Designing a nanobody against an insect thioredoxin domain

A lone tryptophan, set in a loop beside a cysteine, was the landmark of this binding site. It belonged to the target, a thioredoxin domain-containing protein from Neoptera. All structures and effects on binding described here were computed predictions, and none was measured.

Target sequence: MLRTGFRVVYRAVGTRGYTSAAPEKTVASSSFKVQDSKDFTDRVKNAKVPVIVDFFATWCNPCRLLTPRIEQVVAEKQGKILLAKVDIDENTDLALDYEVGSVPVLMVMKDGKVLEKIIGLQDTDKLRKFVSKHADS

Starting nanobody: QLQLVESGGGLVQAGGSLRLSCTASGSADLMGWFRQGPGKEREFVAYIEVSDGDTYYADSVKGRFTISRDNAKNTLYLQMNSLKSEDTAVYYCAAYKYGPDYVEFVWGKGTRVTVSS

The two are predicted to dock like this:
């Protein structure tokens, strides 16, 4: 966790054009940040396609490396699977409900159910295999 | 396997003080407090970096709450002064252990603080 002013300072550094500055239009339409539990229900549990849920924290170094990788891989599937990003500090109840005890964690959800999860930083090749398993089936 | 046990919650009058404790069963790199008031979502209260003692506070508690740690006892404290009815909540201890591929964390089960007018 960054020092004084953690969330403000870290959020600014973490958002200096990284996520939305130049991403493909499919990245913008393929991924979203969950605002609260209702948003999670509407956009993840009730989604018409499988959703990868990325539980992260702004102070988590491996999360900063993983998120752009999974964003890229999900965008390659052109809407067949979506990415929901959940900040565990802004959504602690969701993290508790899904028994998240580390970050990052990727969970595949379909029809309101968790199908699979992986813990920790992963290289892009492993992420492609993971995502294709659920997007191409 | 890190476990956290909070204590020190209770009923206190507005303007009063209370000190919460949280004992950890293992090492952590960052520790902190969150709280959840009635009908509200859980919110950040304070963090302390174990290595250098740097502290961070939510704006709503700055100047009234002090986070500290006793390294010998592996115990985290939250000194709460000038309490307000808005401080009524279940207070949760949190601990985080940094790793290269992931960060482990745990929240305690909480201790209830009620501030009466």

Numbering runs sequentially along each chain rather than by an antibody scheme, and residues belong to the binder unless marked as the target's.

At the start, Tyr96 and Val103 of the third binding loop, CDR3, lay against target Trp59. Asp101, Val103 and Phe105 formed backbone-to-backbone hydrogen bonds with target Leu121, Val103 and Gly101, respectively. Framework side chains met the target helix around Thr92.

Round 1 combined T55R, near CDR2, with Y98E and G99V in CDR3. Thr55 had no steady contact, Tyr98 grazed target Trp59, and Gly99 grazed target Pro62. The variant was predicted to bind less tightly than the running best, then the starting design. The binder shifted, Glu98 brushed target Asn61 and Pro62, and Trp107 left target Thr92. A charge may have suited the tryptophan's surroundings less than a ring, but no mutation was isolated.

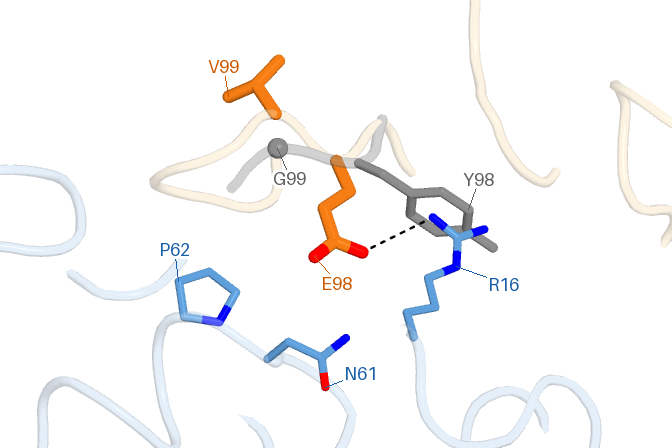
Y98E and G99V near target Arg16, Asn61 and Pro62, with the old binder laid onto the new pose, old side chains gray, new ones orange and target residues blue. Only one of the repeated predictions is pictured each time, with dashes for its possible hydrogen bonds; some don't hold up in repeat predictions, and the text doesn't count them.

Round 2 paired E49Q, at a CDR2 position without steady contact, with Y98K at the edge of target Trp59. Relative to the running best, the pair greatly weakened the predicted association. No reliable pose emerged, so contacts offered no explanation, although a charge had again replaced the ring at 98.

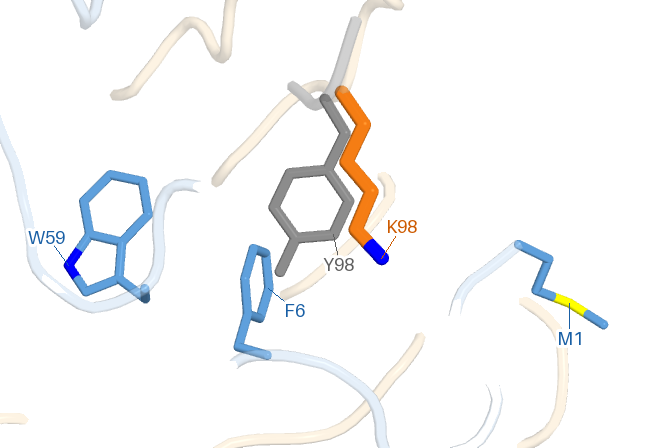
Y98K with target Met1, Phe6 and Trp59.

Round 3 tried G99Y and E104Q. Gly99 had skimmed target Pro62, and Glu104 target Gly101 and Ser102. With both in place, modelled binding was about the same as for the running best, and neither was kept. Gln104 retained the light contacts and Tyr99 found no steady partner, suggesting that both side chains were peripheral.

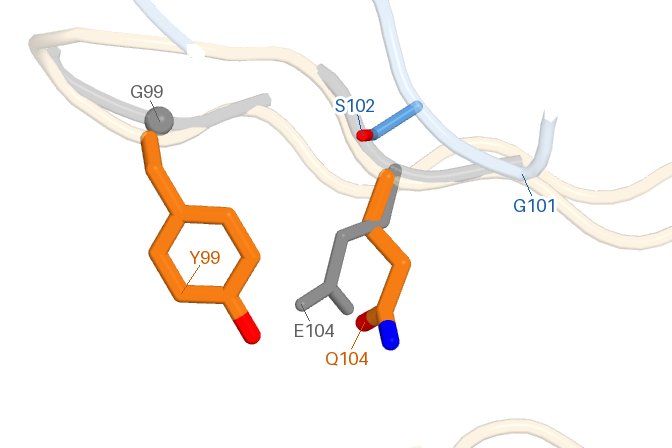
E104Q and G99Y with target Gly101 and Ser102.

Round 4 introduced L30Y, P100Y and F105H. Leu30 in CDR1 had no steady contact and Pro100 grazed target Pro62, whereas Phe105 nestled against target Ile88 and the target loop from Val100 to Val103. The variant showed sharply reduced predicted binding and could not be placed reliably. Polar histidine plausibly suited that largely nonpolar patch poorly, though the tyrosines may have contributed.

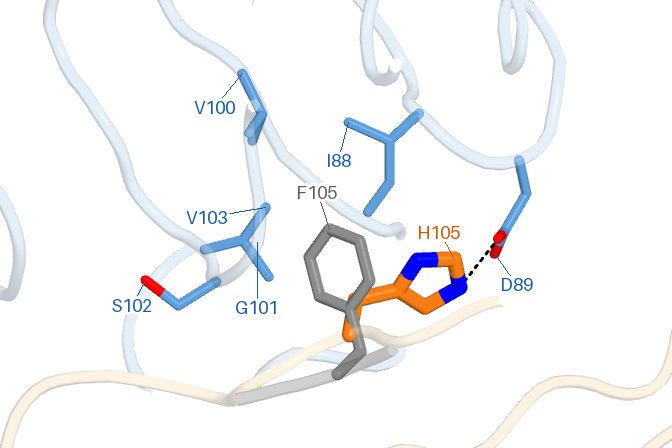
F105H with target Ile88, Asp89 and Val100 to Val103.

Round 5 made L30W, Y56V and D101L. Leu30 had no steady partner, Tyr56 after CDR2 rested on target Arg3, and Asp101 held target Leu121 through its backbone. The computed call was that binding went down. Leu101 kept the bond and added packing, but the pose moved, Val56 lacked the old contact, and Trp107 left target Ala95 and Leu96. Those losses may have outweighed a local gain.

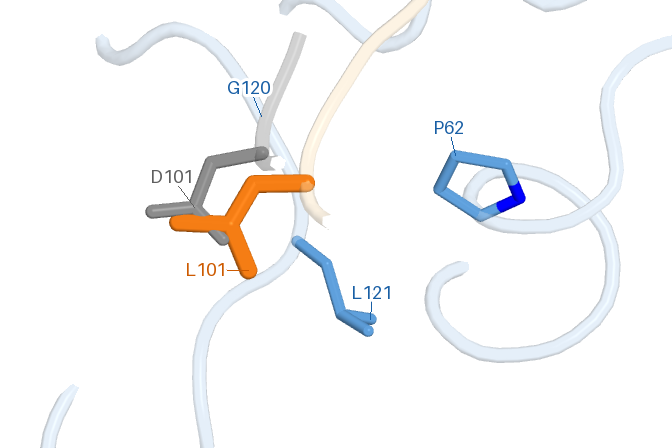
D101L with target Pro62, Gly120 and Leu121.

Round 6 brought Y47I, T55L and Y102F. Tyr47, at the start of CDR2, hydrogen-bonded to target Asp89, Thr55 had no steady contact, and Tyr102 leaned on target Ile119 and Gly120. Introducing the three gave looser predicted binding. In a shifted pose, Ile47 met target Phe6 and Phe102 made only glancing contacts. Isoleucine has no hydroxyl to offer aspartate, which was one likely cost.

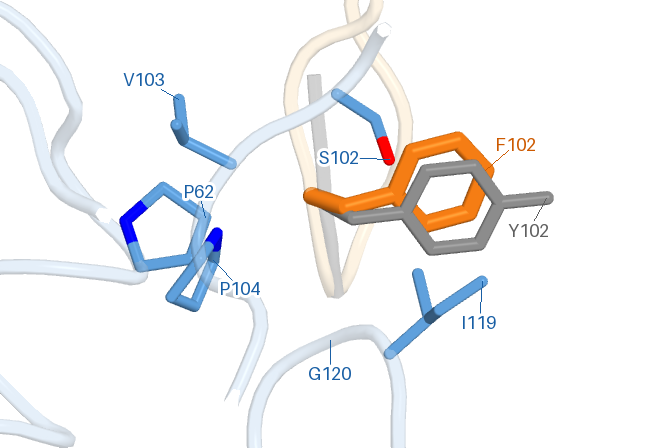
Y102F with target Pro62, Ser102 to Pro104, Ile119 and Gly120.

Round 7 applied D101M and F105I to the residues whose backbones bonded to target Leu121 and Gly101. This variant was predicted to bind far more tightly than the running best, and replaced it. Both bonds survived. Met101 added packing against target Leu121, while Ile105 stayed on target Gly101 to Val103 but gave up target Ile88 and Val100. Tyr98 settled onto target Trp59, and Glu41 onto target Asp93. Methionine offers leucine a flexible nonpolar partner, and branched isoleucine favors an extended backbone, so either could have helped.

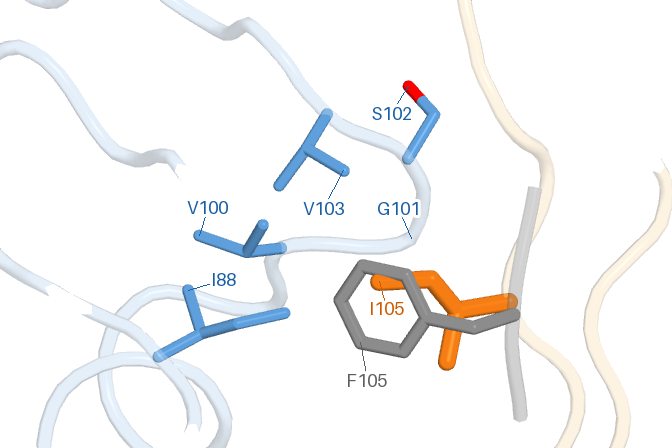
F105I with target Ile88 and Val100 to Val103.

Round 8 tested Y98F and M101D, at residues now resting on target Trp59 and Leu121, respectively. Relative to the running best, they weakened the modelled association. Phe98 still lay on the tryptophan, but Asp101 kept only its backbone bond, so the lost packing seemed the likelier cause.

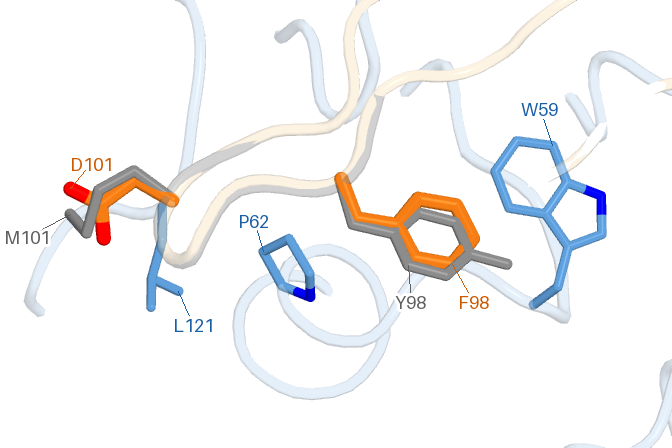
M101D and Y98F with target Trp59, Pro62 and Leu121.

Round 9 combined D52S, Y98F and E104R. Asp52 in CDR2 had no steady contact, Tyr98 lay on target Trp59, and Glu104 skimmed target Gly101 and Ser102. With these in place, predicted binding was about the same as for the running best, which stayed. Contacts were unchanged, suggesting that the hydroxyl at 98 and the charge at 104 mattered little, and pointing further to M101D in the previous round.

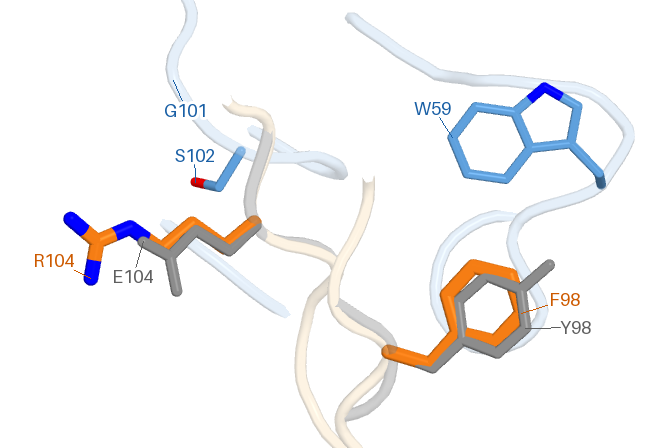
Y98F and E104R with target Trp59, Gly101 and Ser102.

Round 10 joined E49Y and P100R to Y98F. Glu49 had no steady partner, Pro100 brushed target Pro62 and Leu121, and Tyr98 lay on target Trp59. The variant showed improved predicted binding and became the running best. Tyr49 now grazed the tryptophan, while Phe98 and Arg100 kept their predecessors' contacts. An extra ring near the tryptophan may have helped, but so small a contact change did not settle the cause.

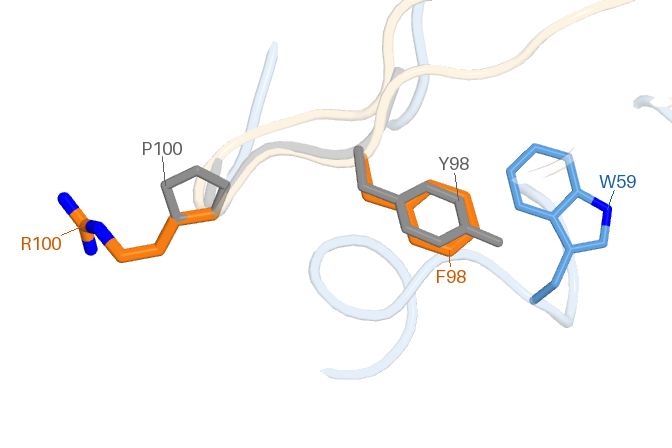
Y98F and P100R with target Trp59.

Round 11 made Y47V and M101I. By now Tyr47 both packed against and hydrogen-bonded to target Trp59 and Asp89, while Met101 lay on target Leu121. The computed call was that binding fell steeply. Ile101 preserved methionine's contacts, but Val47 had no steady contact and Glu41 lost a hydrogen bond to target Ser37. Valine probably lacked the reach and the hydroxyl needed to bridge two target loops.

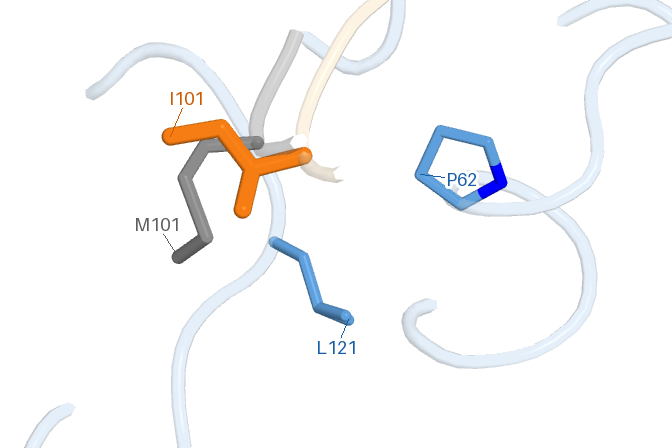
M101I with target Pro62 and Leu121.

Round 12 tried V103I and I105H. Val103 sat against target Trp59 and Cys60, and Ile105 against target Gly101 to Val103. Introducing the pair gave much looser predicted binding, with no dependable pose. Both variants carrying His105 had now fared this way, which cast suspicion on it, although the larger Ile103 might also have crowded the tryptophan.

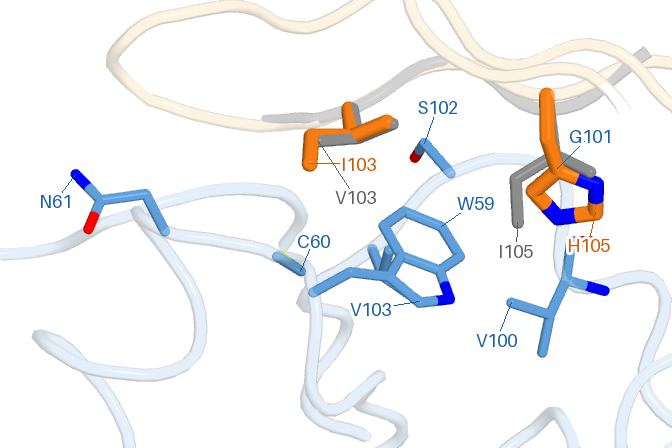
V103I and I105H, laid onto the earlier design's pose, with target Trp59 to Asn61 and Val100 to Val103.

Round 13 restored three starting residues through R100P, M101D and I105F. Arg100 had brushed target Pro62 and Leu121, Met101 pressed on that leucine, and Ile105 lay along target Gly101 to Val103. The variant was predicted to bind far less tightly than the running best. Phe105 regained its wider contacts, but Asp101 lacked the packing, and Glu41 and Arg42 lost contacts at target Asp93, with Arg42 also leaving target Leu96. The bulkier ring may have kept the framework from seating on the helix, though it was not tested alone.

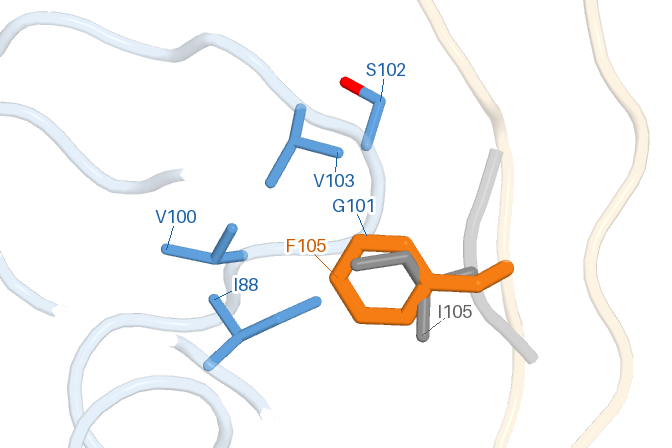
I105F with target Ile88 and Val100 to Val103, the old binder laid onto the new pose.

Round 14 paired Y47H with F98L. Both old rings lay on target Trp59, and Tyr47 also held target Asp89. Relative to the running best, the pair weakened the predicted association. Both new residues still touched the tryptophan, but the pose moved and His47 bonded to target Tyr18 instead. As with isoleucine and valine at 47, losing the link to the aspartate was a plausible cost.

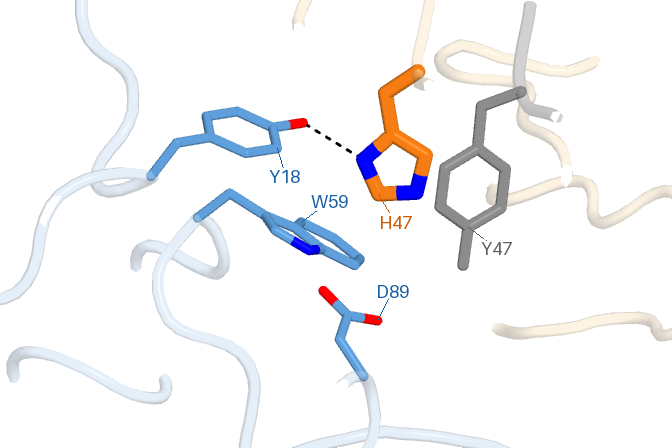
Y47H with target Tyr18, Trp59 and Asp89.

Round 15 combined M101D, E104R and I105M. Met101 rested on target Leu121, while Glu104 skimmed and Ile105 pressed on the target loop around Ser102. With these in place, modelled binding was weaker than for the running best. Met105 reached target Ile88 and Val100, Asp101 packed against the leucine, and Asp54 gained a salt bridge to target Arg7, though Tyr102 left target Ile119. The contacts did not readily explain the decline, but losing the branched side chain at 105 may have mattered.

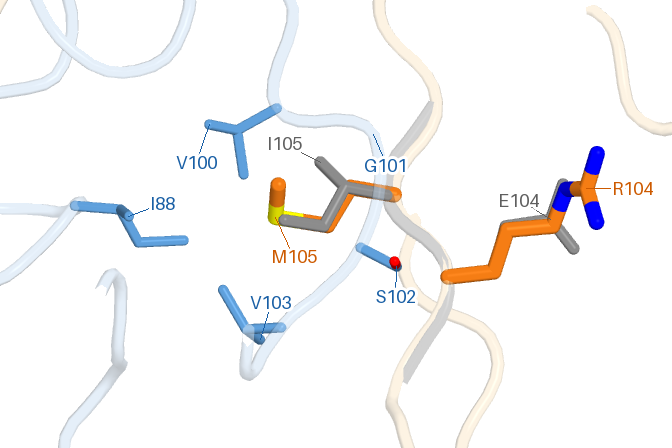
I105M and E104R with target Ile88 and Val100 to Val103, the old binder laid onto the new pose.

Round 16 introduced K97P, G99Y and M101D in CDR3. Lys97 had no steady contact, Gly99 grazed target Pro62, and Met101 lay on target Leu121. The variant showed improved predicted binding and became the running best. The new residues matched the old in their contacts, while Tyr102 left target Ile119 and Ile105 left target Val103, so contacts did not account for the gain. Adding proline and removing glycine may have stiffened the loop in a useful shape.

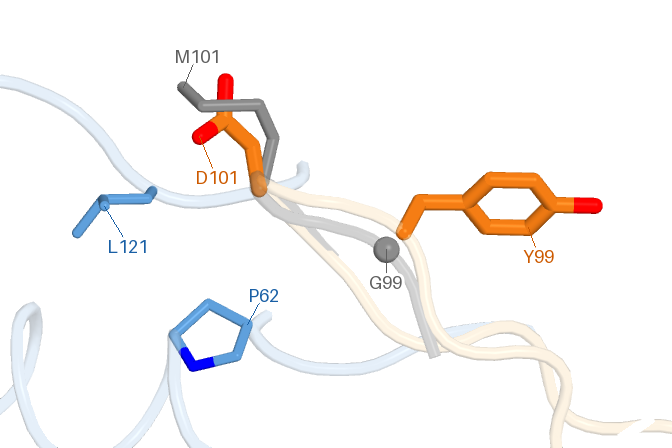
M101D and G99Y with target Pro62 and Leu121.

That design was the overall best. It carried E49Y, K97P, Y98F, G99Y, P100R and F105I, with position 101 back at aspartate. Its interface was confidently modelled, and its predicted binding was far stronger than at the start.

Final nanobody: QLQLVESGGGLVQAGGSLRLSCTASGSADLMGWFRQGPGKEREFVAYIYVSDGDTYYADSVKGRFTISRDNAKNTLYLQMNSLKSEDTAVYYCAAYPFYRDYVEIVWGKGTRVTVSS

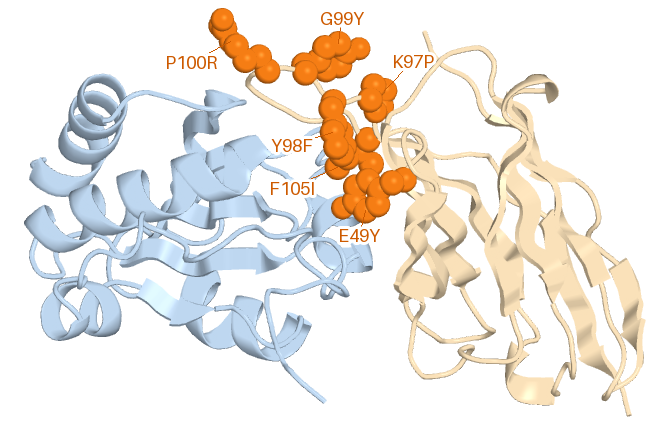
The final complex, with the target pale blue, the binder pale orange and side chains that differ from the start as orange spheres.

Taken together, the predictions favored a CDR3 whose backbone at 101, 103 and 105 paired with target Leu121, Val103 and Gly101. They favored nonpolar and aromatic cover for target Trp59, supplied by Leu30, Tyr96, Phe98 and Val103, and a tyrosine at 47 linking that tryptophan to target Asp89. Phe34, Arg42 and Trp107 held the target helix around Thr92. At 105, compact isoleucine appeared preferable to longer or bulkier residues that touched more of the target. At 101, methionine seemed helpful in one setting, yet aspartate served in the loop carrying Pro97 and Tyr99, and position 104 tolerated several polar side chains.

The changes to avoid, by these predictions, were histidine at 105, a charge at 98 and replacing Tyr47 with a smaller residue. Because mutations always came in groups, each of these preferences remained an inference.